Client: This site on a bacterial Thoeris anti-defense 2-like domain-containing protein mixes greasy methionine, leucine and isoleucine side chains with a histidine, lysines and an aspartate. How does a nanobody cover the nonpolar surface while satisfying its polar neighbors?

The target is MCDCADFTQYGGDCPIEEGDQFDFGSAIHLLKMGKKVMRAGWNGKGMFLYYVPAASYPMQRNSLETMGGMFPDDMVPYGAYIAMKTAQDNVVPWLASQTDVLAEDWQLA

The starting nanobody is EVQLVESGGGLVEAGGSLRLSCVASGLDLSDYIMAWFRQVPGQEREFVSHIVWRYGITYYADSVKGRFTISRDNAKNAMYLQMNELKPDDTAVYYCAAGRLVDPDDEERLDADFWGQGTQVTVSS

Predicted structure:
């Protein structure tokens, strides 16, 4: 198993192939470039992470009573976050556990 | 100023091979996905292949898989496309691009920050 996060240098040549496992540092970097990642134990469950870049969105109607007028044109500036496609076929913001952050079984999804 | 410059295009007979190059200047590629696209006049650009620069992860359109190989050379800041078993349908202007993916369900959809000017590939029958 090639762990490119441990050997990555300026100009490094350790390619990641499908099925290779890597640490969270590489997972985050790949996420920010638009690749999907998963833990090896999620295989077959339809679960993966993906990156949502920072962007502004129109305020949802259910928020107007609470936050209407707080942002110009009711456009809410959202920061970037990581989303998880769950095994229940919905998407939620991902909450990393220490176990996830320290894992070395991350792979391309 | 960022520049992506393609080269290596030309005329080749069906079944032949060509190697395209894309040299980047003014850009650190380590945080980019580099890609090849191609375009026939009157049609939209078509994805060919991409490589995640830092990690060497590659992806290919079905129409070129097994015939084309994308690669990179970090020291030269250059990306290559080795095109084998060329078909007349591969005739197009080939462009290199640098960007990121925006749709988790579509590995072919690149949000490109930079484009090259293109190099013509013509495959005769």
């Amino acid at each position: 198993m090639c762990d490119c996060a441990d050997f990555t240098q300026y100009g490094g040549d350790c390619p990641i192939e499908e099925g290779d496992q890597f640490d969270f540092g590489s997972a985050i970097h790949l996420l920010k470039m638009g690749k999907k990642v998963m833990r090896a134990g999620w295989n077959g469950k339809g679960m993966f992470l993906y990156y949502v870049p920072a962007a502004s969105y129109p305020m949802q109607r259910n928020s107007l009573e609470t936050m209407g007028g707080m942002f110009p044109d009711d456009m809410v500036p959202y920061g970037a976050y990581i989303a998880m496609k769950t095994a229940q076929d919905n998407v939620v913001p991902w909450l990393a556990s220490q176990t996830d952050v320290l894992a070395e079984d991350w792979q391309l999804a | 100023e960022v520049q992506l410059v393609e080269s290596g295009g030309g005329l080749v007979e069906a079944g032949g091979s060509l190697r395209l190059s894309c040299v980047a200047s003014g850009l650190d590629l380590s945080d980019y996905i580099m890609a090849w696209f191609r375009q026939v006049p009157g049609q939209e650009r078509e994805f060919v292949s991409h490589i995640v620069w830092r990690y060497g992860i590659t992806y290919y359109a079905d129409s070129v898989k097994g015939r084309f190989t994308i690669s990179r050379d970090n020291a030269k800041n250059a990306m290559y496309l080795q095109m084998n078993e060329l078909k007349p349908d591969d005739t197009a202007v080939y462009y290199c691009a640098a960007g990121r993916l925006v749709d988790p369900d579509d590995e072919e959809r690149l949000d490109a920050d930079f484009w090259g000017q293109g190099t013509q590939v013509t495959v005769s029958s």

Consultant: The structures and binding outcomes here are computational estimates, not measurements. Numbering is sequential along each chain, with no antibody scheme. Initially, the binder's CDR2 loop lays V52, Y55 and I57 over a patch including target I16, L30 and M33, while CDR3 runs alongside target M33 to K36. Binder E107 and R72 form salt bridges with target K35 and D13, respectively. Each step builds on the incumbent, the best design so far.

Client: Take V52I first. That CDR2 valine rests against target M33 and K35.

Consultant: It is predicted to bind worse than the starting design, which stays. No reliable pose emerges, so I can only infer that the space suits valine and has little room for another carbon.

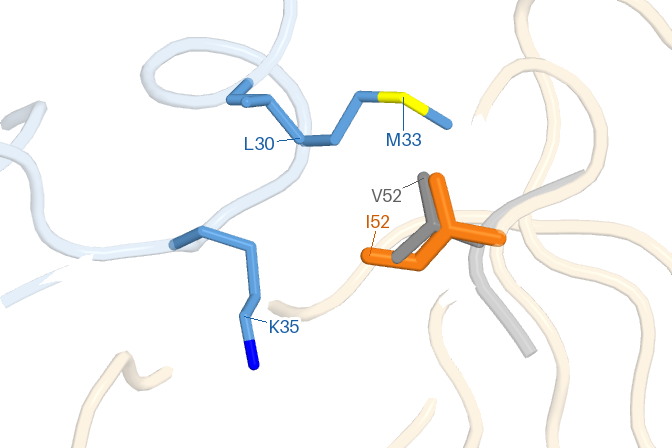
V52I near target L30, M33 and K35, with the old side chain gray, the new one orange and target residues blue. These views use one predicted model apiece and draw its polar contacts as dashes; the text goes by what most predictions agree on, which may be fewer bonds.

Client: What about S30L+D31Q+I57G? In CDR1, S30 grazes target H29 and D31 hydrogen-bonds to it. Binder I57 covers target I16, L30 and L108.

Consultant: The predicted effect is strongly negative, with no dependable placement. Glycine removes a nonpolar side chain and loosens the backbone, a plausible cause, though the CDR1 swaps may contribute.

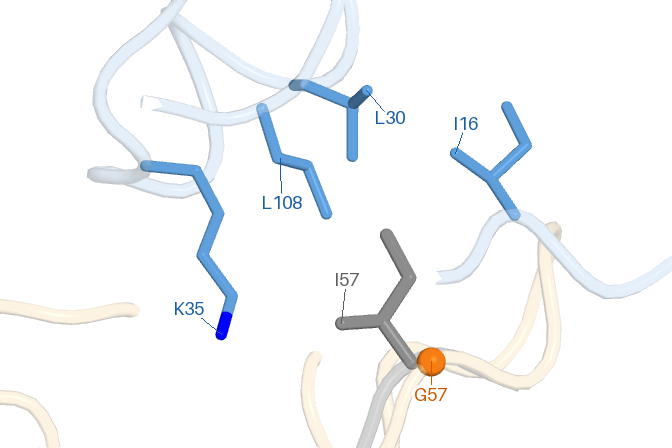
I57G beside target I16, L30, K35 and L108.

Client: E107D shortens the CDR3 acid that pairs with target K35. What happens?

Consultant: It is predicted to be neutral and is not carried forward. Aspartate makes the same salt bridge, probably because the flexible lysine accommodates either length.

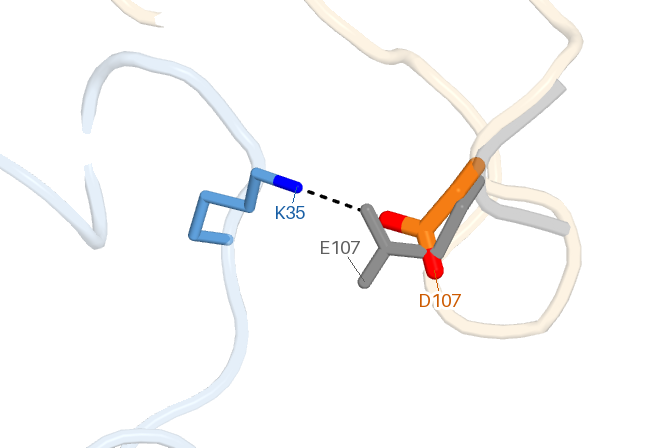
E107D opposite target K35.

Client: And V52Q, putting an amide where valine meets target M33 and K35?

Consultant: That underperforms in silico, leaving the pose uncertain. Glutamine is polar and isoleucine is not, but both are larger than valine, so size could explain both results.

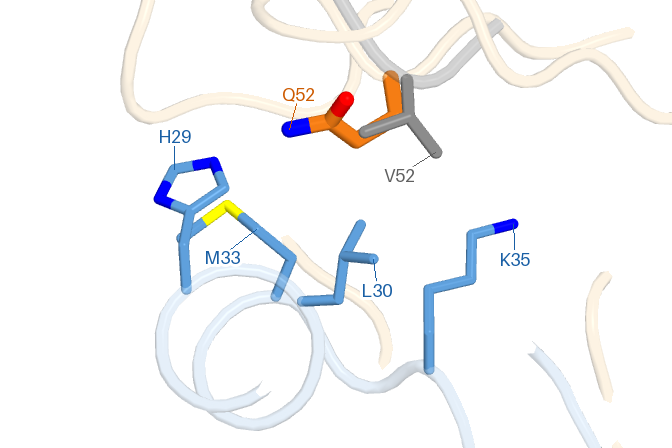
V52Q among target H29, L30, M33 and K35.

Client: Next is D31N+H50N+I57Y. Binder D31 and CDR2's H50 hydrogen-bond to target H29 and K35, respectively, while binder I57 sits on the nonpolar patch.

Consultant: Predicted affinity is much lower, and no convincing complex forms. Tyrosine may be an awkward shape for the patch, or the asparagines may disturb the hydrogen bonds; this step cannot separate them.

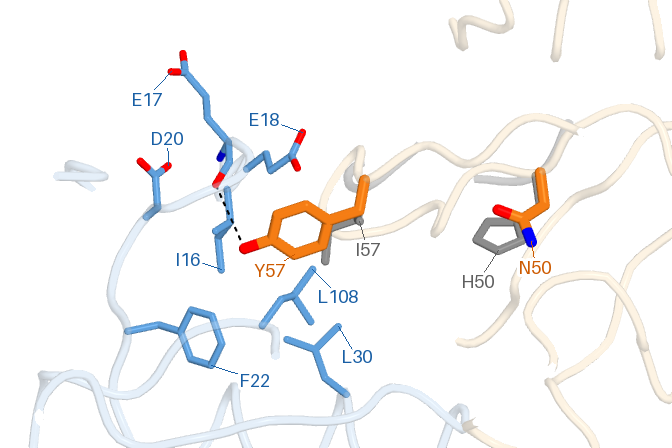
I57Y and H50N with target residues including I16, F22, L30 and L108.

Client: How about D28T+M34L+E107D? The two CDR1 residues have no consistent target contact, and E107 pairs with target K35.

Consultant: Predicted affinity is essentially unchanged, so the starting design remains the incumbent. Binder T28 and L34 also stay off the target, and D107 keeps the salt bridge, which probably explains the tolerance.

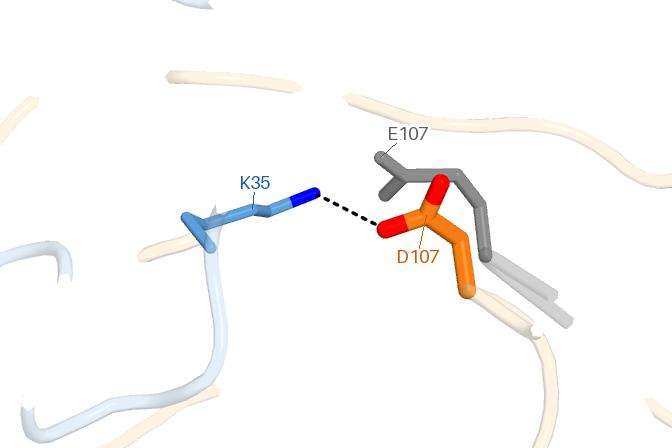
E107D, from the combined swaps, beside target K35.

Client: Consider R54A+Y55D+L101V. Binder R54 leans on target H29. Binder Y55 touches target C4, I16, S26, H29, L30 and M33, hydrogen-bonding to H29 and, backbone to backbone, to I16. CDR3's L101 bonds to the backbone of target M33 and touches G34 and K35.

Consultant: This is predicted to be severely deleterious, with no trustworthy pose. My suspicion falls on replacing a broadly packed ring with a small acid that is costly to bury, but that swap is not isolated.

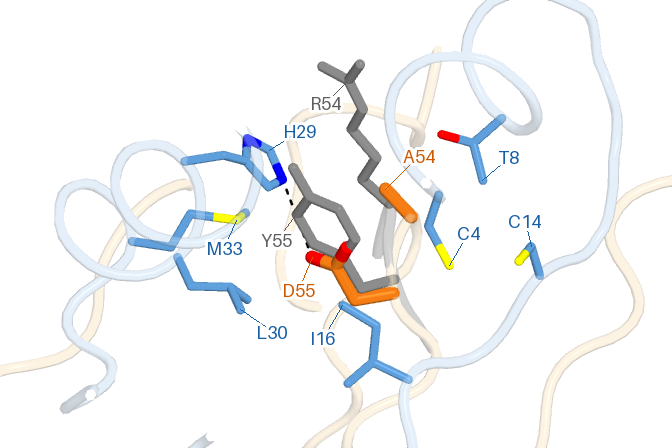
Y55D and R54A near target C4, I16, H29, L30 and M33.

Client: R54S+Y55L+D105S changes the same CDR2 pair, plus a CDR3 aspartate that only brushes target K36. How does it fare?

Consultant: It is predicted to bind worse, and its placement is unresolved. Leucine is nonpolar but lacks tyrosine's flat ring and hydroxyl, so greasiness alone may be insufficient. The serines could also matter.

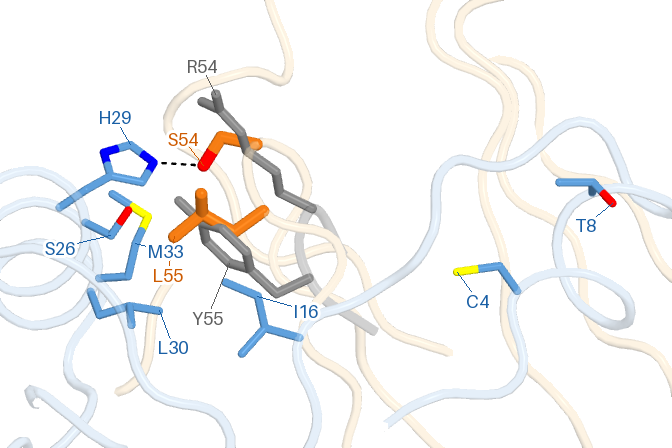
Y55L and R54S near target I16, S26, H29, L30 and M33.

Client: What of D31T+R54H+P104M? Binder D31 and R54 meet target H29. CDR3's P104 lies against target K36 and Y50, with a backbone hydrogen bond to K36.

Consultant: The predicted effect is negative, and the new contacts cannot be read reliably. Losing proline's rigidity or aspartate's hydrogen bond might be responsible.

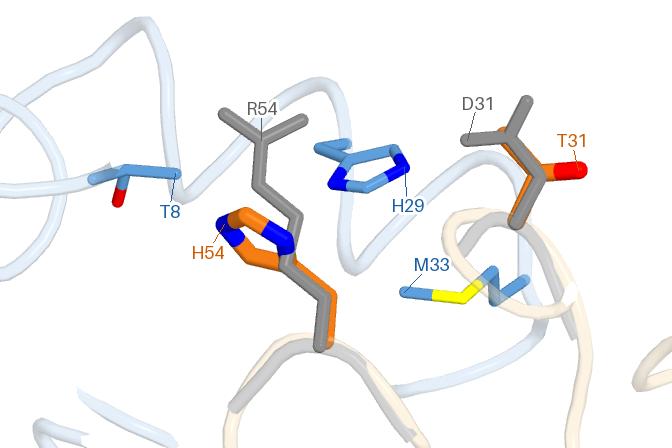
R54H and D31T, overlaid on the incumbent's pose, with target T8, H29 and M33.

Client: And D31W+Y32W+R100N? Binder D31 bonds to target H29, its neighbor Y32 skims target M33, and CDR3's R100 presses against that methionine.

Consultant: It underperforms in silico, with no clear docking arrangement. Adjacent tryptophans may crowd CDR1, although the loss of the aspartate or arginine contact could matter as much.

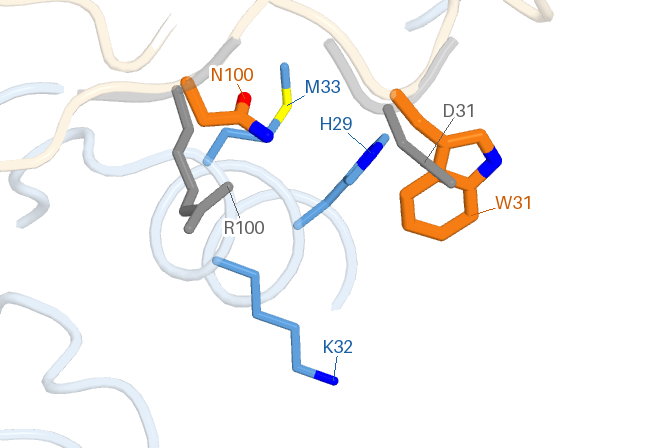
D31W and R100N around target H29, K32 and M33.

Client: What does R54F do alone, replacing the CDR2 arginine that leans on target H29?

Consultant: It outperforms the starting design by a wide margin in silico and becomes the incumbent. Phenylalanine still contacts target H29, and binder S30 gains a backbone hydrogen bond to that histidine, while binder L101 loses touch with target K35. A neutral aromatic ring plausibly fits against histidine without the cost of partly burying a charge.

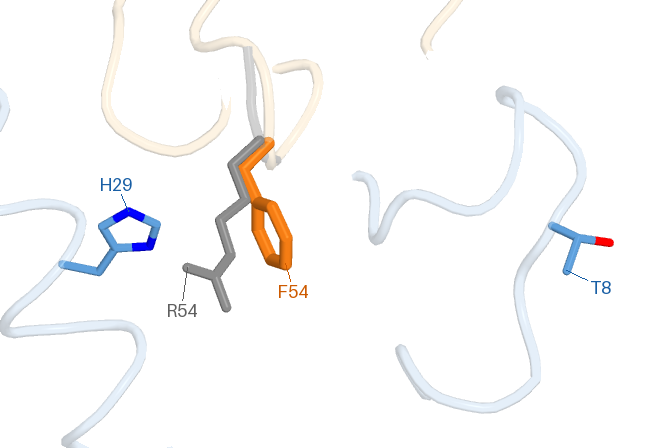
R54F beside target T8 and H29.

Client: From there, take H50W+R100W+E107Y. Binder H50 now just grazes target K35, R100 contacts target M33, and E107 pairs with target K35.

Consultant: Predicted affinity is far lower, and no credible pose remains. Tyrosine cannot replace the charge pair that aspartate preserves, and the tryptophans add bulk; either could account for it.

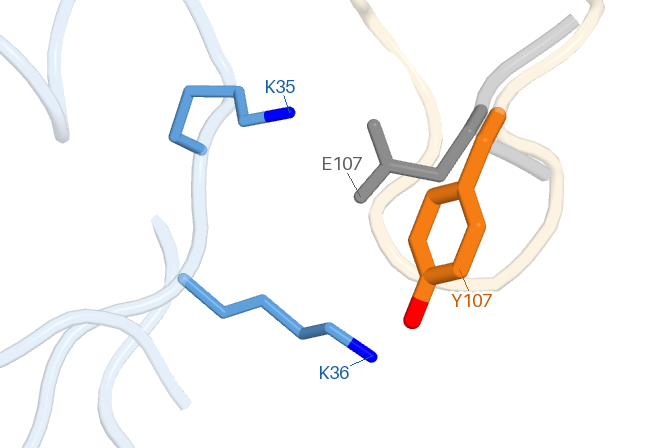
E107Y, overlaid on the incumbent's pose, with target K35 and K36.

Client: How about F54I+I57V+R100H? Binder F54 touches target H29, I57 touches target I16 and L108, and R100 touches target M33.

Consultant: That is predicted to be deleterious. Binder I54 sits instead against target F7 and D13, with a backbone bond to target C14, while V57 and H100 keep their positions' partners. The contacts do not readily explain the loss, though smaller side chains may fill the space less well.

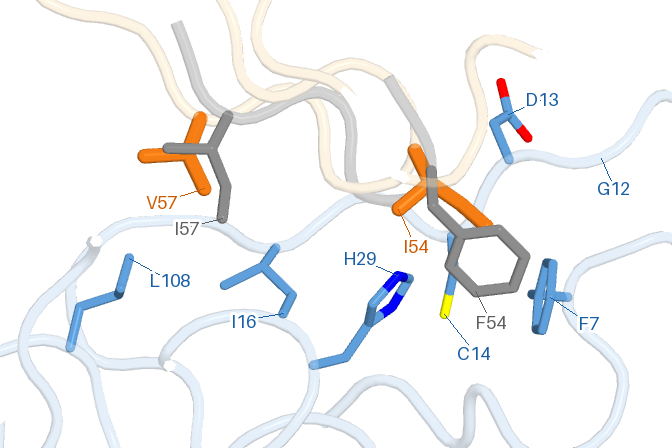
F54I and I57V with target F7, D13, C14, I16, H29 and L108.

Client: And S30I, where the CDR1 serine's backbone hydrogen-bonds to target H29?

Consultant: The predicted effect is negligible, so the incumbent still carries only R54F. Isoleucine retains the bond, which needs no particular side chain, and reaches target F7, while binder F54 picks up target C4. Extra contacts do not necessarily raise predicted affinity.

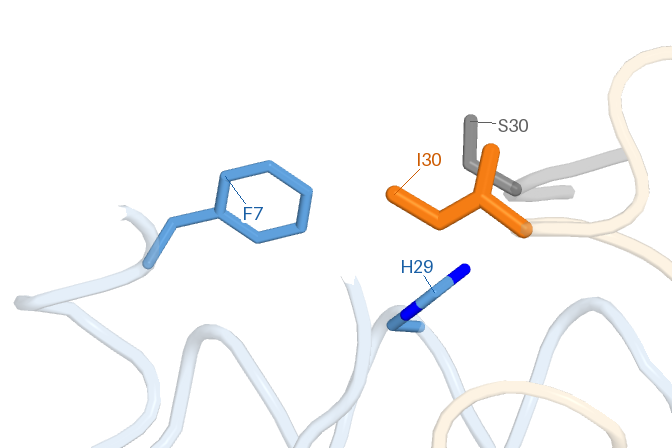
S30I near target F7 and H29.

Client: What about S30I+L101Y+D106N? Binder S30 has that bond to target H29. In CDR3, L101 bonds to target M33's backbone and touches target G34, while D106 has no lasting contact.

Consultant: It is predicted to bind better, and all three swaps enter the incumbent. Binder Y101 spreads over target M33, G34 and P53, while binder V102 takes over the backbone bond and touches G34. Binder I30 keeps its bond, N106 stays clear, and I57 regains target L30. Binder F54 leaves target H29, and R100 leaves target M33. Since S30I alone is neutral, tyrosine's broader reach is an appealing explanation, but D106N or the combination could contribute.

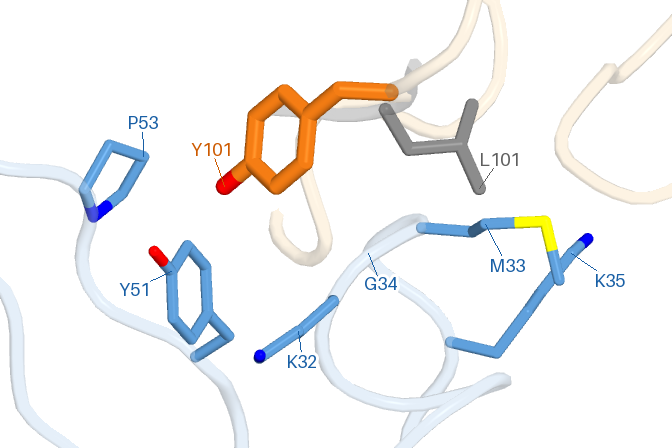
L101Y with target residues including M33, G34, K35 and P53.

Client: Then I30A+V102F+P104D? Binder I30 bonds to target H29, V102 engages target M33 and G34, and P104 now rests on target G34 and Y50.

Consultant: It underperforms badly in silico and is set aside. Binder A30 only skims target H29 and M33, and D104 has no stable contact. Binder F102 keeps valine's contacts and, like E107, adds packing against target K35. Binder Y55, R72 and Y101 lose packing against target M33, D13 and G34, respectively. Trading rigid proline for an acid may unsettle CDR3, but no swap can be singled out.

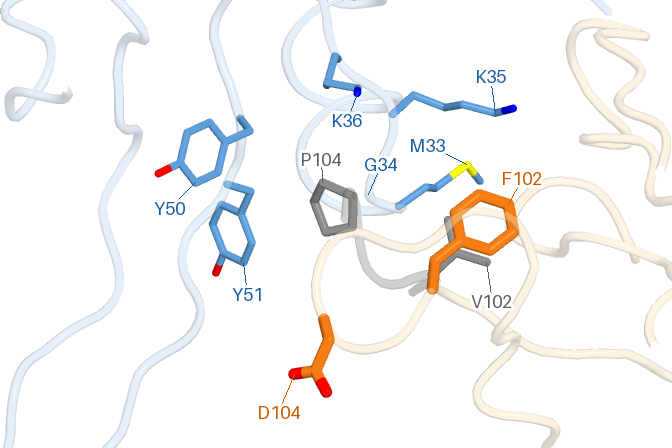
V102F and P104D near target M33, G34, K35, K36 and Y50.

Client: Which design comes out best overall?

Consultant: The one carrying S30I+R54F+L101Y+D106N. Its predicted affinity is far higher than the starting design's, with moderate confidence in the modelled interface.

Its sequence is EVQLVESGGGLVEAGGSLRLSCVASGLDLIDYIMAWFRQVPGQEREFVSHIVWFYGITYYADSVKGRFTISRDNAKNAMYLQMNELKPDDTAVYYCAAGRYVDPDNEERLDADFWGQGTQVTVSS

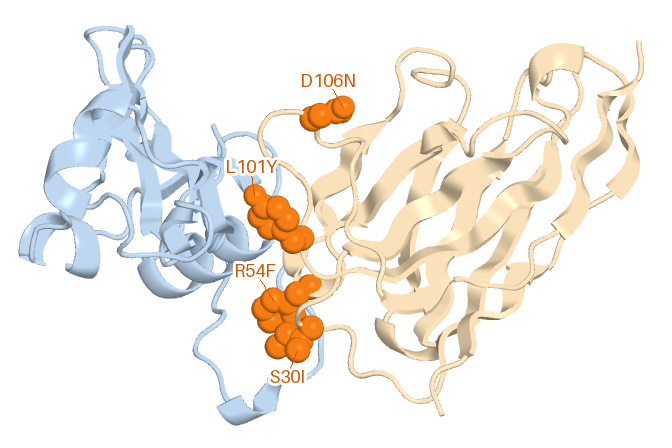
The final complex, with the target pale blue, the binder pale orange and side chains that differ from the start as orange spheres.

Client: So what does this target want from a binder?

Consultant: The predictions favor a nonpolar, aromatic CDR2: compact V52, with Y55 and I57, covering target I16, L30 and M33. Phenylalanine at binder position 54 is the only gain traced to a single swap, and it ends up against target G12, D13 and C14, so its value may not depend on the histidine. In CDR3, they favor Y101's broad ring, V102's backbone bond to target M33, and P104 against target Y50.

Polar partners complete the interface: binder D31 for target H29, framework R72 for target D13, and binder H50 plus either acid at 107 for target K35. The predictions disfavor enlarging binder V52. Less certainly, since the swaps come in groups, they also disfavor acids at binder 55 or 104, glycine or tyrosine at 57, and tryptophans in place of the polar partners.